# Shaping a nanobody around an exposed isoleucine

An isoleucine on a surface loop marked this site, with a histidine close by and a proline and methionine on a neighbouring loop. The target was a heavy-metal-associated domain-containing protein from Staphylococcus, and the binder was a nanobody. Every structure and outcome here was computed, and nothing was measured.

Target: MQIDRVFVEGLDEEQQRTDLTQRLNHMIGVKGVSIDGHLQCVTLKYETPMNLNTLEKEIYDAGFKVLRTVKGEITNE

Starting nanobody: DVQLVESGGGLVQPGGSLRLSCAASESGYVRGMMAWYRQGPGEQRELVAVILESDSTLYADSVKGRFTISRDNAKNMVYLLMSNLRPEDTAVYYCNRGSGDPWGQGTQVTVSS

Predicted starting complex, target first:
Amino acid sequence: MQIDRVFVEGLDEEQQRTDLTQRLNHMIGVKGVSIDGHLQCVTLKYETPMNLNTLEKEIYDAGFKVLRTVKGEITNE
Amino acid sequence: DVQLVESGGGLVQPGGSLRLSCAASESGYVRGMMAWYRQGPGEQRELVAVILESDSTLYADSVKGRFTISRDNAKNMVYLLMSNLRPEDTAVYYCNRGSGDPWGQGTQVTVSS
């Protein structure tokens, strides 16, 4: 089970966040999607063979811009 | 709602080959993302192979190079070609899209040592 974070431009509206959440949850192998609107950060929980590159492409194909990715769970700093 | 029917399983010796089939009841259904899962005795169901809408494929490390997922949109079928089978491949195999979809009965693959 992998947990990664993707920072995305264009998640200003709640409906955009809801739509992207639903789109990603329908991807095979995705087990959880959480979006923090303040951080513009998508947290993805997924199982192999699903992978981050494929999920990033889906975010891009949905019309959003991926700024950067962080592998692993977001931890308190 | 869509019905998914798996077939093609059976008893095979180690090193053997099988082709599994998955028939979908709704036309056009297999054009979307499709996957094969398996569940061995006393195990949790695991994702084995994925075919994306783009026809790109993903495989679990344990089957990479031995299994091939494919589909025939005209026949509304998804396939899993399994070669060089091992006893640890023994499981009930299911085609599905994951969460939210009904699961079929699956098809039993048994690889005798």

Numbering runs sequentially along each chain, not by an antibody scheme. Initially, binder M33 and A35 in CDR1, framework L47 and V50 in CDR2 surrounded target I28. M33 also met target M27, L47 reached target E47 and P49, and binder L58 lay against target P49 and M50. A script made each set of swaps on the parent, the best design so far.

## L to D at position 58, N to Y at 96, R to I at 97

This first design ranked far worse and could not be placed reliably on the target. Binder L58 had covered target P49 and M50, while N96 and R97 in CDR3 had only grazed target I28. Aspartate plausibly suited that nonpolar patch poorly, but the three effects could not be separated.

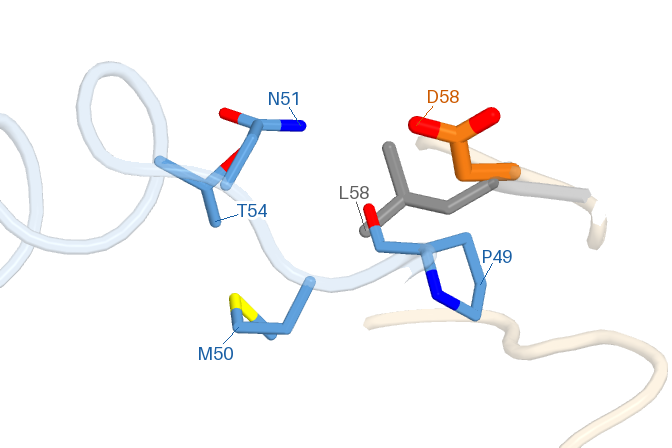
L to D at position 58, overlaid on the parent's pose near target P49, M50, N51 and T54, with the old side chain gray, the new orange and the target blue. These views use one predicted model apiece and draw its polar contacts as dashes; the discussion ignores those that don't recur across predictions.

## A to G at position 35, L to F at 58, Y to G at 59

Predicted affinity was far lower, and no dependable complex emerged. The glycines removed a methyl group from beside target I28 and a ring from a residue that had brushed target P49. Phenylalanine kept position 58 nonpolar, though perhaps in the wrong shape.

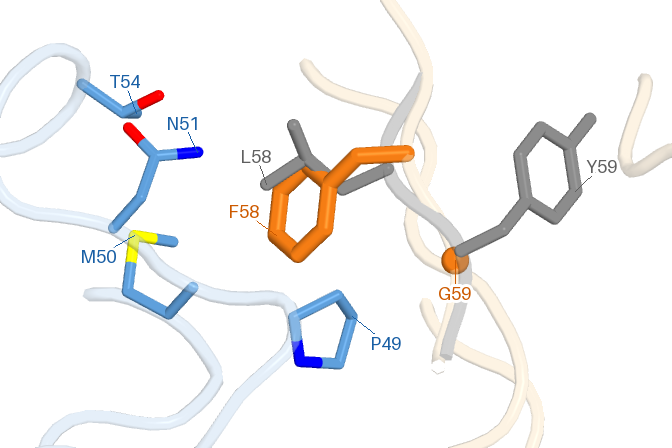
L to F at position 58 and Y to G at 59, overlaid near target P49, M50, N51 and T54.

## M to I at position 33, E to D at 53, D to A at 101

These swaps ranked far worse, leaving the binding geometry uncertain. Only M33 had held steady contacts, with target M27 and I28, so suspicion fell on replacing its flexible chain with a branched one.

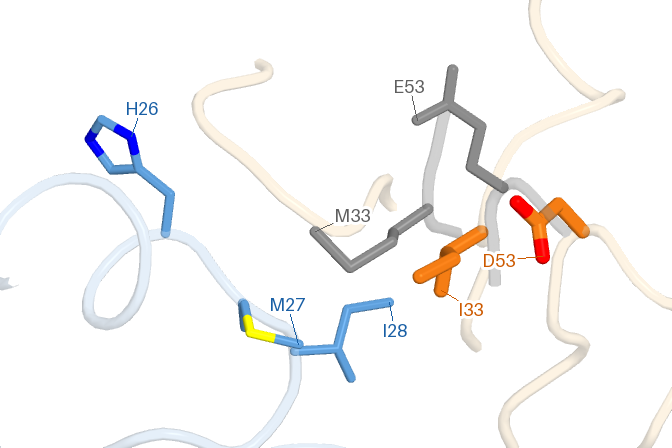
M to I at position 33 and E to D at 53, with target H26, M27 and I28.

## R to S at position 31, M to I at 33, E to D at 53

Again the ranking was far worse, without a credible placement. Binder R31 in CDR1 had made no lasting contact, which pointed toward the swaps shared with the previous design.

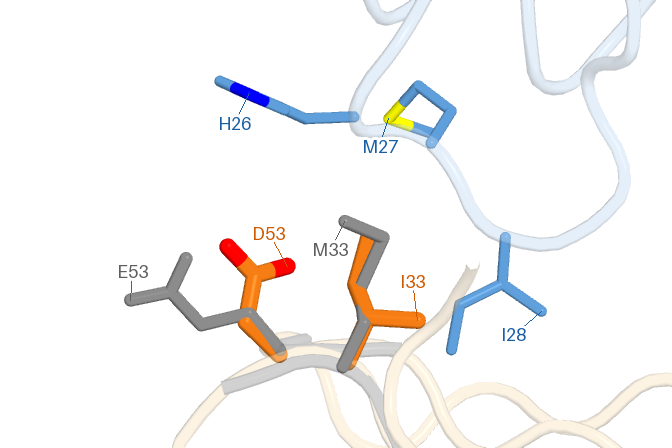
M to I at position 33 and E to D at 53, overlaid near target H26, M27 and I28.

## V to P at position 50, L to S at 52, L to F at 58

This CDR2 design had much lower predicted affinity and no settled orientation. The original residues had rested on target I28, skimmed T54, and covered P49 and M50, respectively. Proline may have distorted the strand, although any of the three could have mattered.

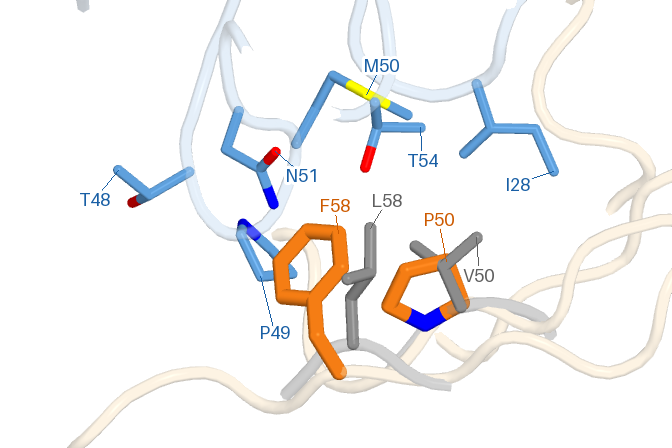
V to P at position 50 and L to F at 58, overlaid near target I28, P49, M50 and T54.

## E to D at position 53

Alone, this swap ranked about the same and was not kept. Neither acidic side chain engaged the target consistently from this CDR2 position. That made isoleucine at binder position 33 the likelier culprit in the two earlier designs containing both.

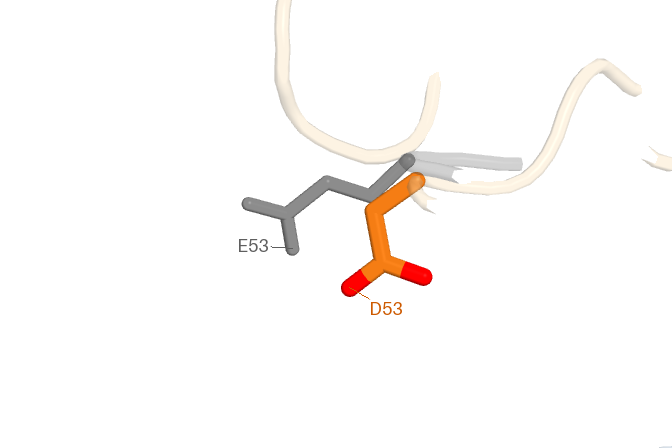
E to D at position 53, with no target residue near enough to draw.

## M to I at position 33, L to T at 52, L to V at 58

Predicted affinity fell sharply, and the complex became uncertain. All three replacements branch close to the backbone, which might have restricted their reach toward target I28, T54 and P49, respectively.

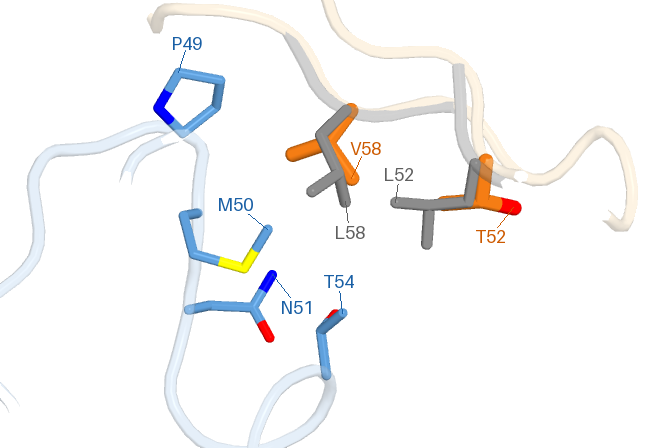
L to T at position 52 and L to V at 58, overlaid near target P49, M50, N51 and T54.

## A to G at position 35

Removing one methyl group made the design rank far worse, with no reliable placement. Binder A35 had sat against target I28. In this parent, glycine may have left a gap or loosened the backbone.

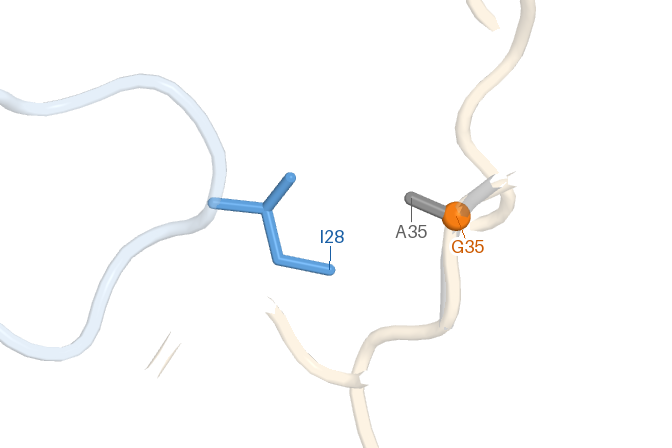
A to G at position 35, overlaid near target I28.

## L to I at position 52

This conservative swap gave far lower predicted affinity and no trustworthy complex. Binder L52 had only skimmed target T54, so the contacts did not explain the loss.

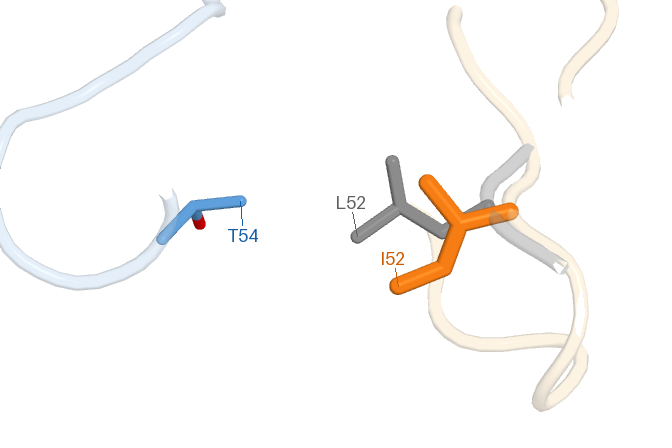
L to I at position 52, overlaid near target T54.

## Y to F at position 29, M to Q at 33, R to D at 97

This design ranked better and became the parent, carrying all three swaps forward. Binder Q33 kept methionine's contacts with target M27 and I28, added H26, and hydrogen-bonded to the backbone of H26 and I28. Glutamine offers similar reach with an amide tip, well suited to a loop's exposed backbone.

Binder position 29 still had no regular contact, and position 97 still just grazed target I28. Q33 was therefore the likeliest contributor, though this design did not isolate it.

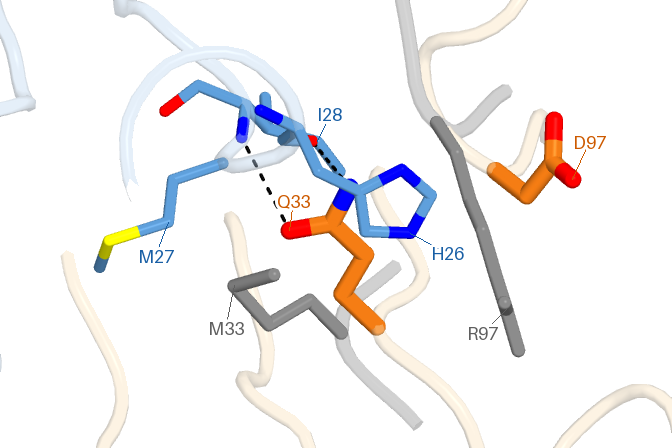
M to Q at position 33 and R to D at 97, with target H26, M27 and I28.

## Q to I at position 33

Against the new parent, predicted affinity was far lower, and the placement was unresolved. Isoleucine's side chain could not reproduce glutamine's hydrogen bonds to target H26 and I28. Since methionine had managed without them, shorter reach and branching probably mattered too.

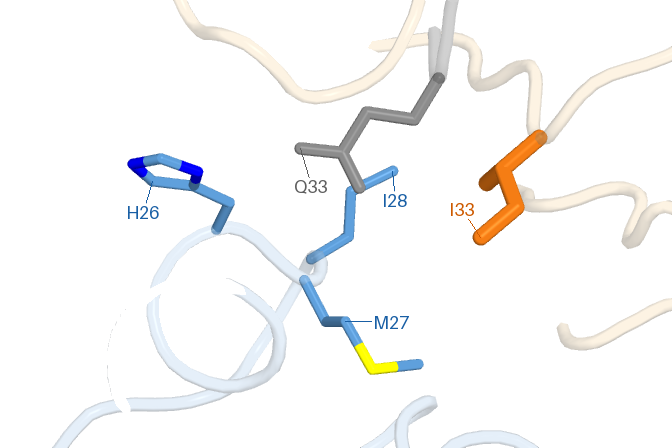
Q to I at position 33, with target H26, M27 and I28.

## S to Y at position 99, G to N at 100, D to A at 101

Predicted affinity was higher, and all three CDR3 swaps were kept. None of the old residues had touched the target steadily, but Y99 now rested against target H26, extending the interface onto the helix. Binder N100 and A101 gained no steady contacts, so the larger aromatic side chain seemed the simplest explanation, though indirect help from them remained possible.

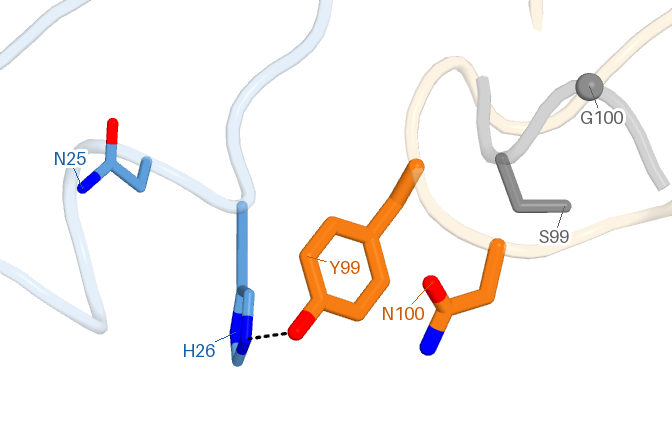
S to Y at position 99 and G to N at 100, with target N25 and H26.

## A to G at position 35

This time the swap ranked better, and it was carried forward. Binder G35 made only slight contact with target I28, but framework Y37 now pressed against that isoleucine. In this new parent, Y99 also reached target N25 and hydrogen-bonded to H26.

Why had the same swap hurt earlier? Perhaps Q33 and Y99 now held the target well enough for I28 to settle into the extra room. Whatever the mechanism, the swap's value depended on its parent.

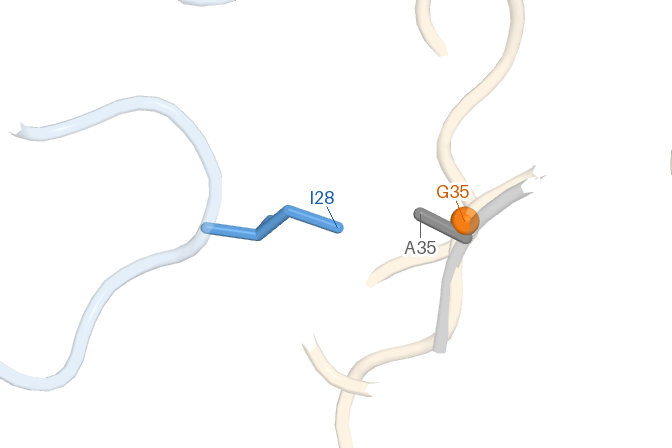
A to G at position 35, with target I28.

## M to W at position 34, V to M at 50, Y to V at 59

The design ranked worse and was dropped. At binder position 50, methionine kept valine's contact with target I28 and also reached target P49 and M50, but binder L58 lost its hold on target M50. The longer chain may have displaced a useful neighbour. Binder positions 34 and 59 kept their marginal contacts, though either swap could have disturbed the nanobody's fold.

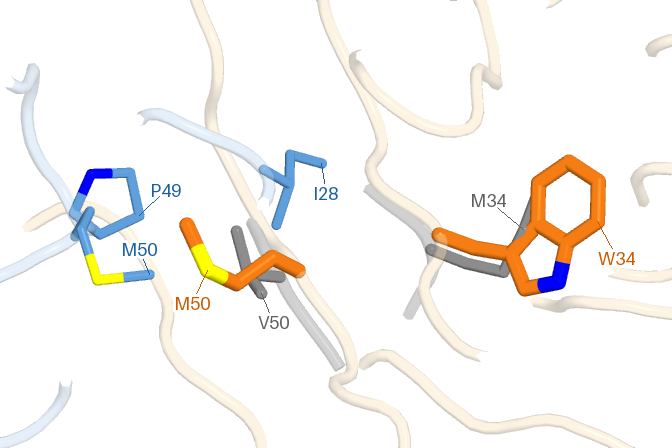
V to M at position 50 and M to W at 34, with target I28, P49 and M50.

## G to F at position 35, V to K at 50, G to N at 98

Predicted affinity dropped steeply, with no convincing complex. All three binder positions had bordered target I28. A bulky ring, a charge and a larger CDR3 residue probably left that isoleucine's pocket too crowded or too polar.

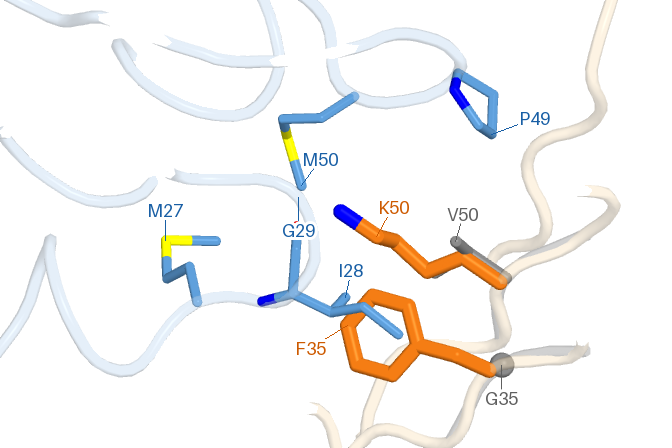
G to F at position 35 and V to K at 50, overlaid near target M27, I28, G29, P49 and M50.

## L to F at position 58, G to M at 98, Y to F at 99

This combination ranked far worse and lacked a clear binding orientation. Phenylalanine removed the hydroxyl of binder Y99, a possible source of its hydrogen bond to target H26. The other swaps added bulk near target P49 and I28, so the cause stayed ambiguous.

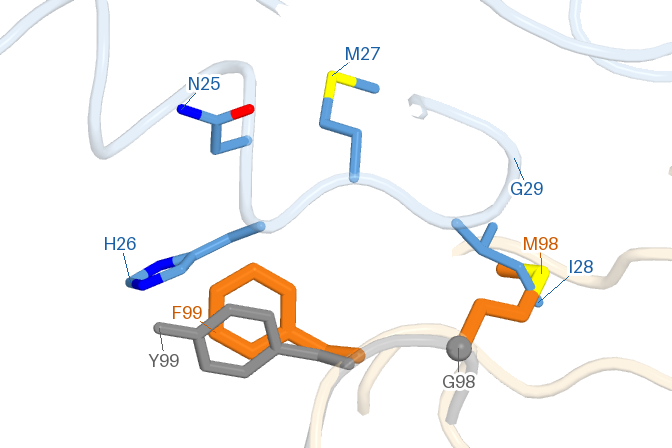
G to M at position 98 and Y to F at 99, overlaid near target N25, H26, M27, I28 and G29.

## Q to I at position 33

Once more, this swap gave far lower predicted affinity and no reliable placement. The added contacts of binder Y37 and Y99 apparently could not replace glutamine's fit against target M27 and I28, or its bonds to the backbone.

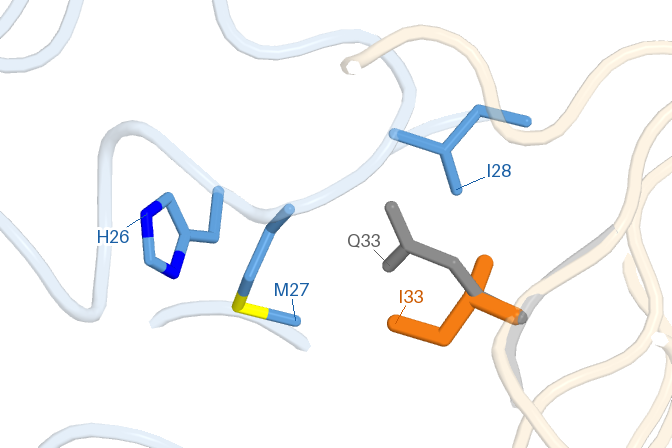
Q to I at position 33, overlaid near target H26, M27 and I28.

## G to K at position 98

Lysine here ranked far worse. Where glycine had grazed target I28, binder K98 brought a positive charge close to target K31. Binder Y37 also lost its contact with I28, and Y99 its hydrogen bond to H26. Both repulsion and bulk were plausible causes.

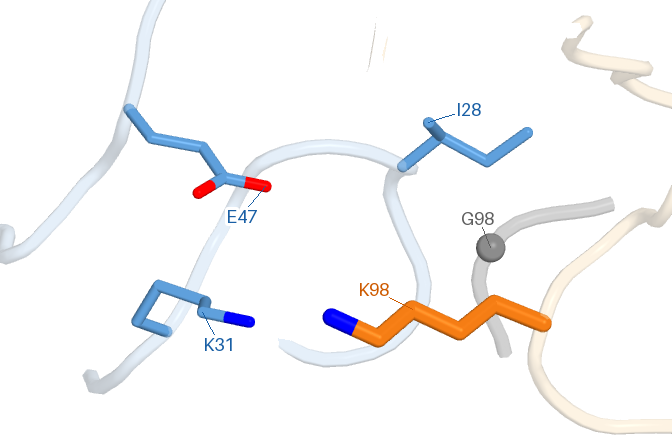
G to K at position 98, with target I28, K31 and E47.

## What this target wanted

The best design came from making A to G at position 35 on the parent carrying F29, Q33, D97, Y99, N100 and A101. It ranked far better than the start, with a confidently predicted interface.

Final nanobody: DVQLVESGGGLVQPGGSLRLSCAASESGFVRGQMGWYRQGPGEQRELVAVILESDSTLYADSVKGRFTISRDNAKNMVYLLMSNLRPEDTAVYYCNDGYNAPWGQGTQVTVSS

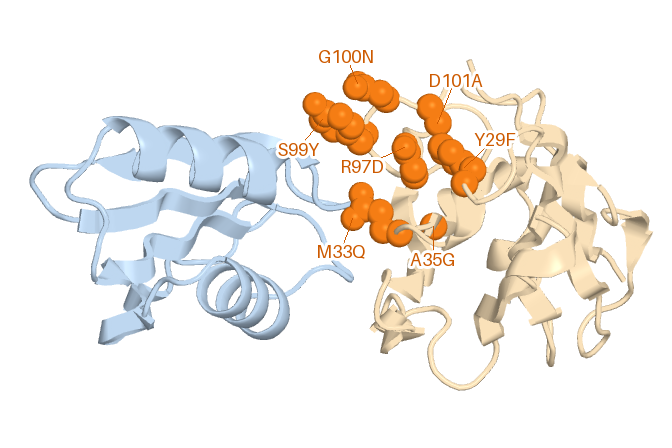
The final complex, with the target pale blue, the binder pale orange and side chains changed from the start as orange spheres.

The predictions favored a nonpolar pocket for target I28, built from binder Y37, L47 and a compact V50, with L58 covering target P49 and M50. Beside it, they favored glutamine at binder position 33 to hydrogen-bond to the target backbone, and tyrosine at 99 to meet target N25 and H26. Glycine at 35 helped only in the later parent that carried both.

They disfavored isoleucine at binder positions 33 and 52, and lysine at 98 near target K31. Every design that replaced V50 or L58 also ranked worse, though always alongside other swaps. Overall, the modelled preference was for a snug, uncrowded fit around the isoleucine, with hydrogen bonds along its edge.